Student: The starting design is an antibody Fv against a bacterial HPr domain-containing protein.

Target sequence: MVEKEIWVENRLGLHARPAAQVAQLAQKFDGDIILEKDGARVNARDLLALLALDCPQGTRLVLRAIGPQAQEAAAAIFSLFARKFGEK

Starting design: VH: QVQLVQSGAEVKKPGASVKVSCRASGYPFDHDYDSWVRQAPGQGLEWMGWIWFVLGQTDYSQKLQGRVTMTTDTSTNTVYMELRTLQSDDTAVYYCARDAFDFLGDSIQAGINVWGQGTTVTVSS VL: DVVMTQSPLSLPVTLGQPASISCRSSQSLVSANGDILLNWFQQGPGQSPRRLIYKASDRDSGVPDRFSGSGSGTDFTLKISRVEAEDVGVYYCMQSYEYPDTFGGGTKVEIK

The two are predicted to dock like this:
Amino acid sequence: MVEKEIWVENRLGLHARPAAQVAQLAQKFDGDIILEKDGARVNARDLLALLALDCPQGTRLVLRAIGPQAQEAAAAIFSLFARKFGEK
Amino acid sequence: QVQLVQSGAEVKKPGASVKVSCRASGYPFDHDYDSWVRQAPGQGLEWMGWIWFVLGQTDYSQKLQGRVTMTTDTSTNTVYMELRTLQSDDTAVYYCARDAFDFLGDSIQAGINVWGQGTTVTVSS
Amino acid sequence: DVVMTQSPLSLPVTLGQPASISCRSSQSLVSANGDILLNWFQQGPGQSPRRLIYKASDRDSGVPDRFSGSGSGTDFTLKISRVEAEDVGVYYCMQSYEYPDTFGGGTKVEIK
């Protein structure tokens, strides 16, 4: 299992476009990929659940990846957040 | 370690197009993006645009919007940059650059850290 | 877009003497986790750029310790403690805090 803190750093937060990017990227990996905000856990492949988390700029999340591709999946998702989803 | 190998030099006439390839070796990437940066003779670095390698999403500089297209071929770890309607002031060295992912403790290094060797494109009549 | 301003544009130096290059950003480059997303690149004559410094002060692999970066917020400095002949070239700062990545105008270091 890989566990990392990540932050939503883009100005518009985890709105539909970045949430879709997360879901699409997460679907490329086997295993469980979980994002947690304040104890609420969601499957990173679930676009509607991601949007329901309500993650404005500055939100801290915990990323958890479980399975044979956990390291690769965590690195990919973490990088997407760190690059602000290609937004400002 | 990632190495970026670009296609060879091109000589073009005004109005033509050029397509430069950039192949990554060592480390295929599900979280990197490729930026293209060009440098006219004696000038600084000009960012052209980027593409998320895995997702194929692009954004281009406003100056080049409409003339540039970037694509990927994930089966060969290759990015292509095509610049259309070439003019003499497009004469430059064109670099692909990738932000190779590296977990340094509890942070990800962000920014360009690997450059291709450059592709000289000369536009002359 | 974040504007990066370098000074000086040209920096003639004597071998073995220190050199200092300044870079200023139009906004803070500090991320939420505290990292400063400012990079320095060196481009030798006829060569592609290579990264020297990331996170404002961390040397990239294989970079000699005579190169050091400092600064925070909007003001950054690259220092070469003792300039060697191979240090000739153009140095660029670049921010990676906010899309798109943007470069300073460059500082040409040459031996006088």

How does it sit?

Tutor: The structures and the effect of every swap are computed, not measured. Numbering runs sequentially along each chain. Target Arg83 is central, forming salt bridges with heavy Asp99 and light Asp101 while heavy Tyr33 rests against it. Heavy Trp52, Phe101 and Phe103 cover the target helix from Ala75 to Leu80, and the light chain reaches target Trp7, Glu9, Arg11 and Lys88.

Student: Heavy Gln57 hydrogen-bonds to target Gln21, light Ala32 touches target Trp7 and Glu9, and light Glu98 pairs with target Arg11. Up, down or flat: predicted binding after heavy Q57E with light A32R and E98Q?

Tutor: Down sharply, with no reliable pose to inspect. Losing a salt bridge and crowding an alanine's space are possible causes.

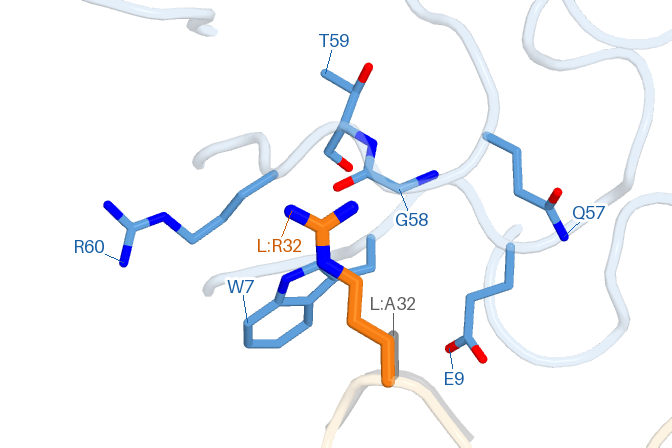
Light A32R laid onto the earlier pose near target Trp7 and Glu9, with the old side chain gray, the new one orange and target residues blue. These views use one predicted model apiece and draw its polar contacts as dashes; some don't hold up in repeat predictions, and the text doesn't count them.

Student: Heavy Ser107 grazes target Phe78, heavy Ala110 meets target Arg83, and light Asn33 meets target Trp7. What do heavy S107L and A110W with light N33F do to predicted affinity?

Tutor: They reduce it greatly, and the placement becomes uncertain. Every swap adds bulk, so crowding is plausible.

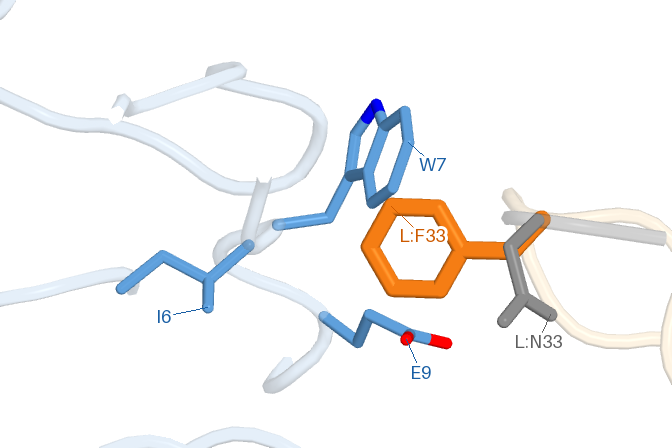
Light N33F laid onto the earlier pose beside target Ile6, Trp7 and Glu9.

Student: Heavy Phe101 lies on target Ala75 and Ser79, and light Ser96 skims target Arg83. Are heavy F101V and light S96G likely to make the binder stickier?

Tutor: No, predicted binding is about unchanged, so neither is kept. The valine meets target Phe78 and Ser79, and the glycine makes no lasting contact. A smaller hydrophobic side chain seems adequate at heavy 101.

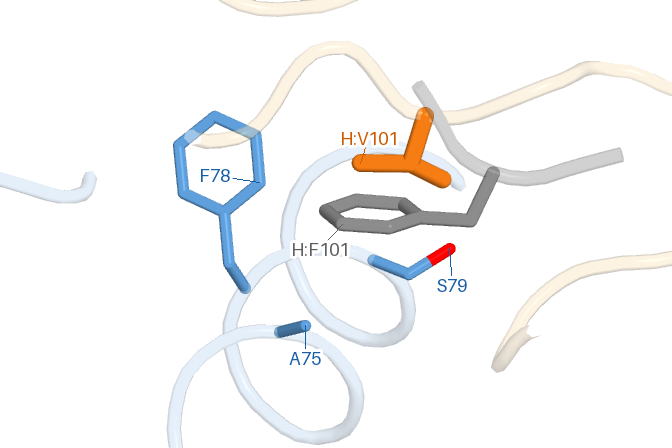
Heavy F101V beside target Ala75, Phe78 and Ser79.

Student: Light Ser31 brushes target Glu9, while light Ile36 and Ala56 are off the interface. Should light S31A, I36T and A56V go into affinity maturation?

Tutor: They are optional, as modelled binding seems unaffected. The alanine still brushes Glu9 and the others stay clear, which probably explains it. The starting design remains the current lead.

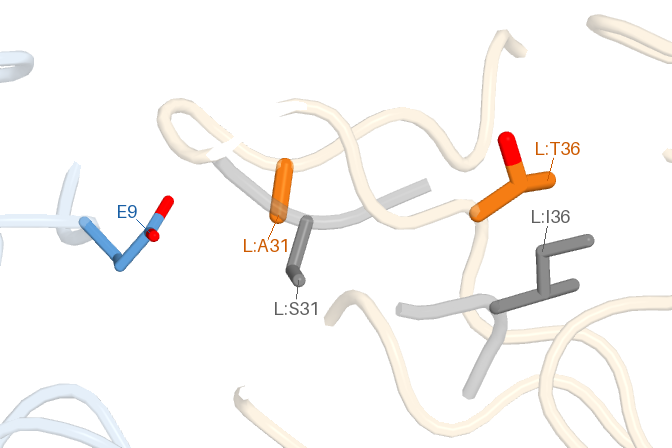
Light S31A and I36T with target Glu9.

Student: Heavy Leu55 grazes target Gln21, Gln24 and Lys28, heavy Ser107 grazes target Phe78, and light Asp101 pairs with target Arg83. Would a mutant with heavy L55S and S107G plus light D101T be expected to bind less well than the current lead?

Tutor: Yes, it is predicted to bind less well. Its pose is too uncertain for the contacts to explain why.

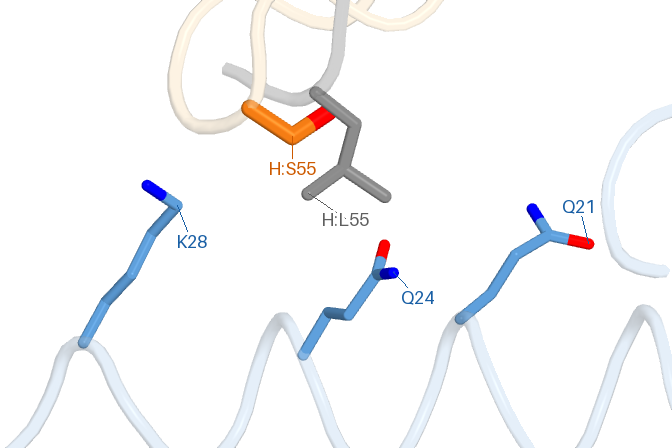
Heavy L55S near target Gln21, Gln24 and Lys28.

Student: Heavy Gly111 only skims target Arg83, the salt-bridge partner of light Asp101. Is computed binding up, down or flat after heavy G111A and light D101F?

Tutor: Up, and this mutant becomes the current lead. The alanine has no lasting contact and the phenylalanine just grazes Arg83. However, light Tyr99 gains a hydrogen bond to that arginine, and light Asn33 a backbone hydrogen bond to target Glu9. The salt bridge appears dispensable, and the benefit may come from neighbouring loops settling differently.

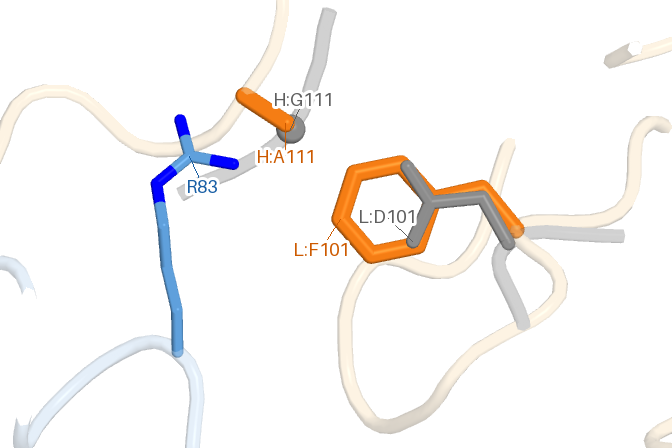
Light D101F and heavy G111A around target Arg83.

Student: Heavy Tyr33 rests on target Arg83, heavy Leu104 on target Gln71, and light Ser31 lightly on target Glu9. What do heavy Y33R and L104R with light S31F do to modelled affinity?

Tutor: They reduce it steeply. The phenylalanine reaches target Glu9 and Ala82, but heavy Arg104 leaves the target and both newly gained hydrogen bonds disappear. Heavy Arg33 lies against target Arg83, where like charges probably repel.

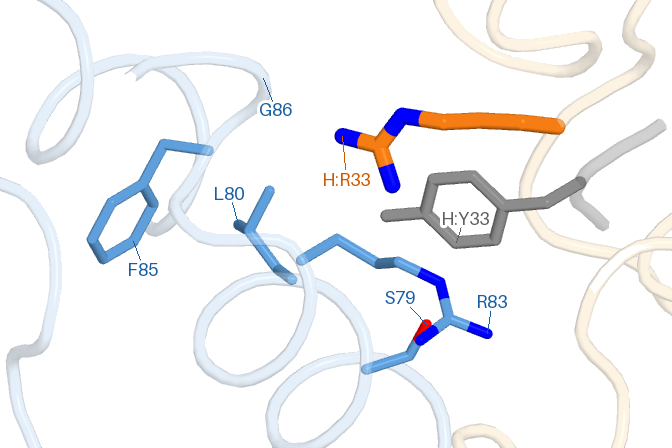
Heavy Y33R among target Ser79, Leu80 and Arg83.

Student: Heavy Trp52 covers target Leu25 and Leu80, heavy Phe101 touches target Ser79, and light Asn33 contacts target Trp7 and Glu9. Are heavy W52D and F101W with light N33V likely to make it stickier?

Tutor: No, it is predicted to be far less sticky. The new tryptophan meets target Ala75 and Phe78, and the valine keeps Trp7 but loses the bond to Glu9. The aspartate lets go of both leucines, plausibly because a charge suits that greasy patch poorly.

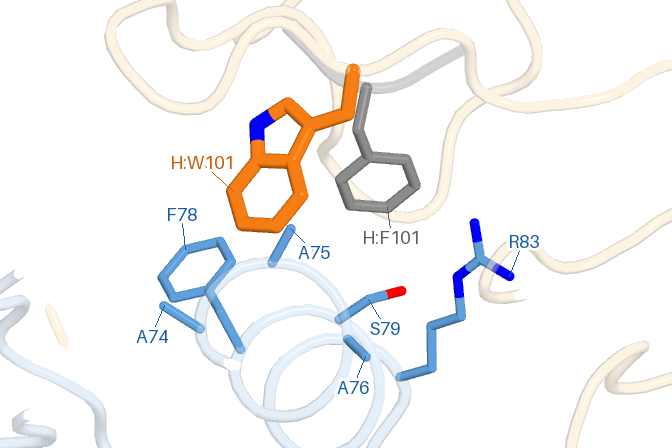
Heavy F101W beside target Ala75, Phe78 and Ser79.

Student: Light Ser31 brushes target Glu9, and light Ala32 makes a backbone hydrogen bond to it. Should light S31D and A32Q go into maturation?

Tutor: No, they seem to undermine predicted binding badly. No dependable pose emerges, though an aspartate beside that glutamate could be repelled.

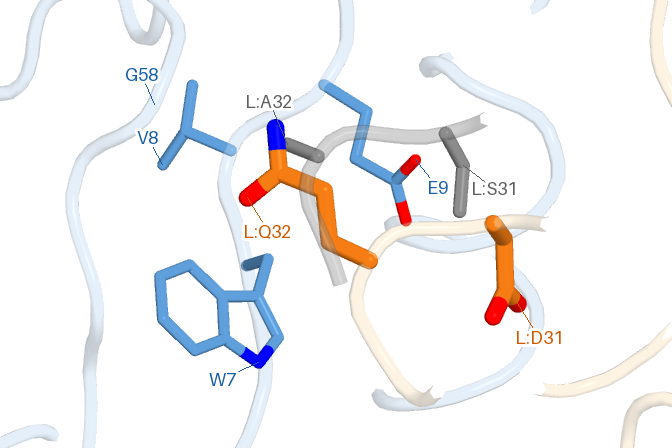
Light A32Q and S31D near target Trp7 and Glu9.

Student: Heavy Trp52 spans target Leu25 and Leu80, while heavy Phe103 and light Ser31 graze target Gln71 and Glu9 respectively. Would heavy W52M and F103T with light S31H be expected to bind less well than the current lead?

Tutor: Yes, far less well in the prediction. Methionine keeps both leucines, threonine still grazes Gln71, and histidine hydrogen-bonds to Glu9. Yet light Ala32, Asn33 and Tyr99 lose backbone hydrogen bonds to the target, which may outweigh that gain.

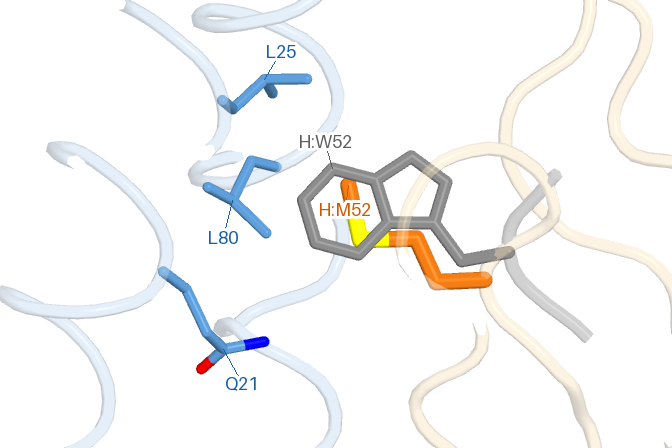
Heavy W52M beside target Gln21, Leu25 and Leu80.

Student: Heavy Asp30 sits near target Glu72, heavy Trp50 rests on target Gly86, and light Ser31 skims target Glu9. Up, down or flat: predicted binding after heavy D30Y and W50T with light S31Y?

Tutor: Up, and all three enter the current lead. Heavy Tyr30 lies against target Leu25, Lys28 and Phe29, light Tyr31 meets target Glu9 and Ala82, and the threonine loses touch. Trading repulsion between acids for aromatic packing plausibly helps, although no swap is isolated.

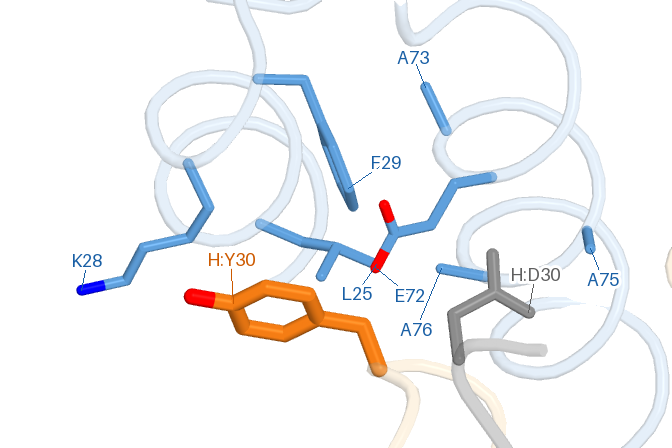
Heavy D30Y among target Leu25, Lys28, Phe29 and Glu72.

Student: Heavy Val54 and Gly56 have no lasting contacts here, and light Glu98 pairs with target Lys88. What do heavy V54I and G56D with light E98D do to computed affinity?

Tutor: They reduce it greatly. Light Asp98 pairs with target Lys84 instead, and heavy Asp56 finds no partner. The isoleucine takes target Leu25 and Lys28 while heavy Tyr30 loses them, suggesting competition for one patch.

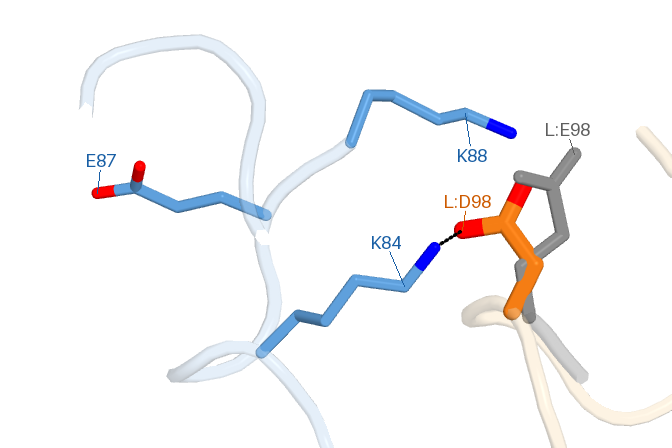
Light E98D near target Lys84, Glu87 and Lys88.

Student: Heavy His31 touches target Ala75, heavy Thr50 is clear of the target, and heavy Phe101 skims target Ala75 and Ser79. Are heavy H31V, T50W and F101Y likely to make it stickier?

Tutor: No, it is modelled as much less sticky. Valine meets target Ala76, tryptophan target Gly86, and tyrosine target Ala75 and Ser79. Heavy Tyr30 again loses target Leu25 and Lys28, so the new packing may displace its loop.

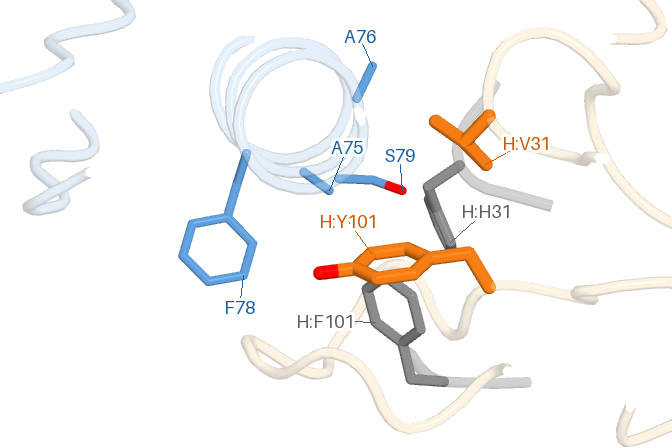
Heavy H31V and F101Y along target Ala75, Ala76, Phe78 and Ser79.

Student: Heavy His31 rests on target Ala75, heavy Asp32 has no regular partner, and heavy Gln57 hydrogen-bonds to target Gln21. Should heavy H31V, D32H and Q57L go into maturation?

Tutor: No, they seem to weaken predicted binding. Valine meets target Phe29, Glu72 and Ala76, the new histidine stays clear, and leucine touches Gln21 without bonding. That lost bond may matter, as may heavy Tyr30 slipping off target Leu25 and Lys28.

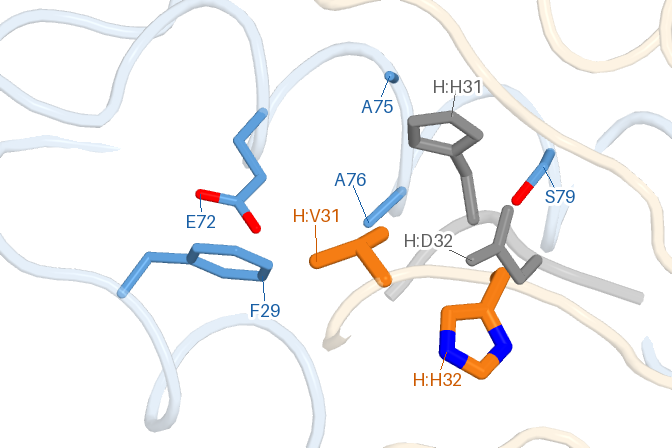
Heavy H31V and D32H near target Phe29, Glu72, Ala75 and Ala76.

Student: Heavy Tyr33 lies on target Arg83, light Asn33 on target Trp7, and light Tyr99 bonds to target Arg83 and Lys88. Would heavy Y33W with light N33M and Y99Q be expected to bind less well than the current lead?

Tutor: Yes, weaker binding is predicted. Tryptophan adds target Leu80, and methionine keeps Trp7. Glutamine still hydrogen-bonds to Arg83 but loses the packing against it and the backbone bond to Lys88, suggesting that the tyrosine ring matters.

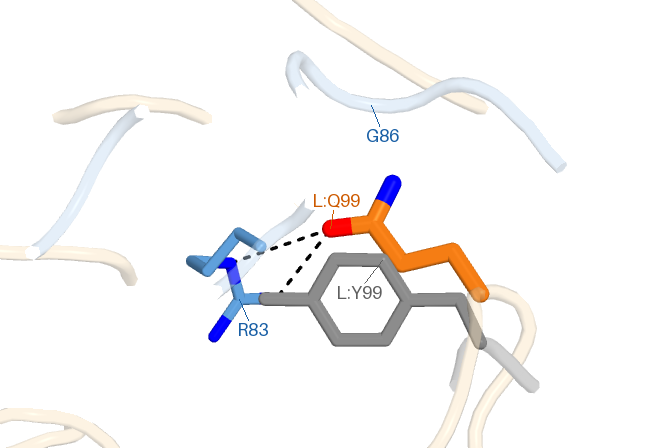
Light Y99Q beside target Arg83 and Gly86.

Student: Heavy Tyr30 covers target Leu25, Lys28 and Phe29, heavy Leu55 grazes that patch, and heavy Tyr33 meets target Arg83. Is modelled binding up, down or flat after heavy Y30N, Y33S and L55Q?

Tutor: Far down, with no trustworthy pose. Small polar side chains probably cannot replace the broad surfaces of those rings.

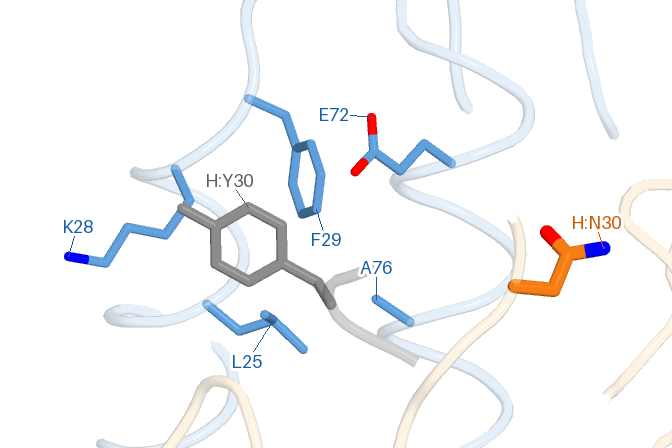
Heavy Y30N laid onto the earlier pose near target Leu25, Lys28 and Phe29.

Student: Heavy Thr50 is off the interface, light Tyr31 touches target Glu9 and Ala82, and light Asn33 touches target Trp7. What do heavy T50W with light Y31S and N33S do to predicted affinity?

Tutor: They raise it, making this mutant the current lead. Heavy Trp50 and light Ser31, both starting residues, merely brush target Gly86 and Glu9, while light Ser33 keeps Trp7. Heavy Phe29 gains target Glu72, heavy Phe101 gains target Phe78, and light Glu98 pairs with target Arg11, suggesting a better overall fit. The reversions also hint that heavy D30Y drove the earlier gain.

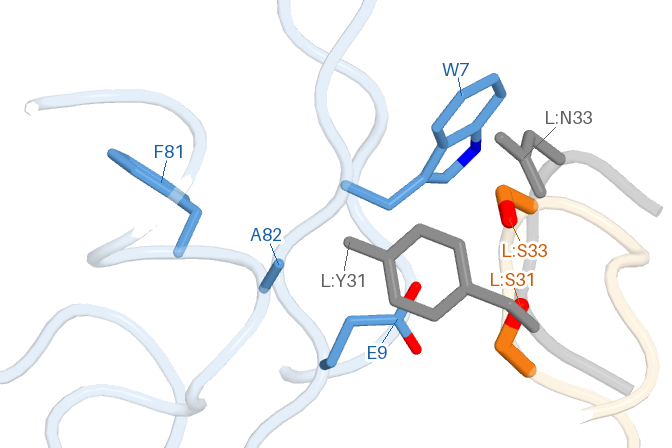
Light Y31S and N33S beside target Trp7, Glu9 and Ala82.

Student: Heavy Tyr33 meets target Arg83, heavy Phe101 target Ala75 and Phe78, and light Ala32 target Trp7 and Glu9. Are heavy Y33P and F101Y with light A32R likely to make it stickier?

Tutor: No, it is predicted to be far less sticky. Proline abandons Arg83, the new tyrosine trades Phe78 for target Ser79, and the new arginine keeps Glu9 but leaves Trp7 for target Gln57 and Gly58. Losing the ring against Arg83 probably contributes.

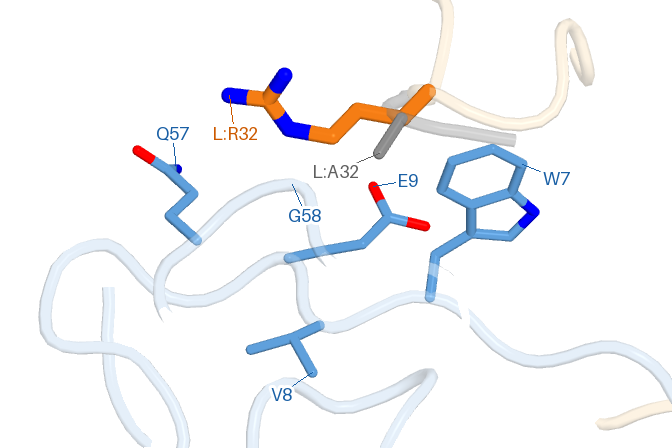
Light A32R among target Trp7, Glu9, Gln57 and Gly58.

Student: Which design comes out best overall?

Tutor: The one carrying heavy D30Y and G111A with light N33S and D101F. Its interface is confidently modelled, and its predicted binding is far better than the starting design's.

Final design: VH: QVQLVQSGAEVKKPGASVKVSCRASGYPFYHDYDSWVRQAPGQGLEWMGWIWFVLGQTDYSQKLQGRVTMTTDTSTNTVYMELRTLQSDDTAVYYCARDAFDFLGDSIQAAINVWGQGTTVTVSS VL: DVVMTQSPLSLPVTLGQPASISCRSSQSLVSASGDILLNWFQQGPGQSPRRLIYKASDRDSGVPDRFSGSGSGTDFTLKISRVEAEDVGVYYCMQSYEYPFTFGGGTKVEIK

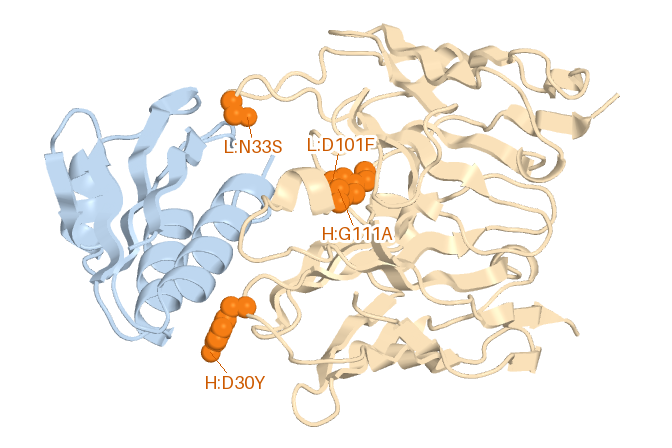
The whole final complex, with the target pale blue, the binder pale orange and side chains that differ from the start as orange spheres.

Student: What does this target want from a binder?

Tutor: The predictions favor surrounding target Arg83 with an acid, heavy Asp99, and the rings of heavy Tyr33 and light Tyr99. A further acid at light 101 seems unnecessary, since phenylalanine does well there alongside heavy Ala111. They favor aromatics at heavy 30 and 52 over target Leu25, Phe29 and Leu80, and hydrophobic side chains at heavy 101 and 103 around target Ala75. At the edges, they favor small residues at light 32 and 33 by target Trp7 and Glu9, light Glu98 between target Arg11 and Lys88, and heavy Gln57 bonding to target Gln21.

They disfavor like charges beside target Arg83, Glu9 or Glu72, long side chains at light 32, and swaps that dislodge heavy Tyr30 or break the light chain's backbone hydrogen bonds to the target. Because every mutant combines swaps, each preference remains an inference.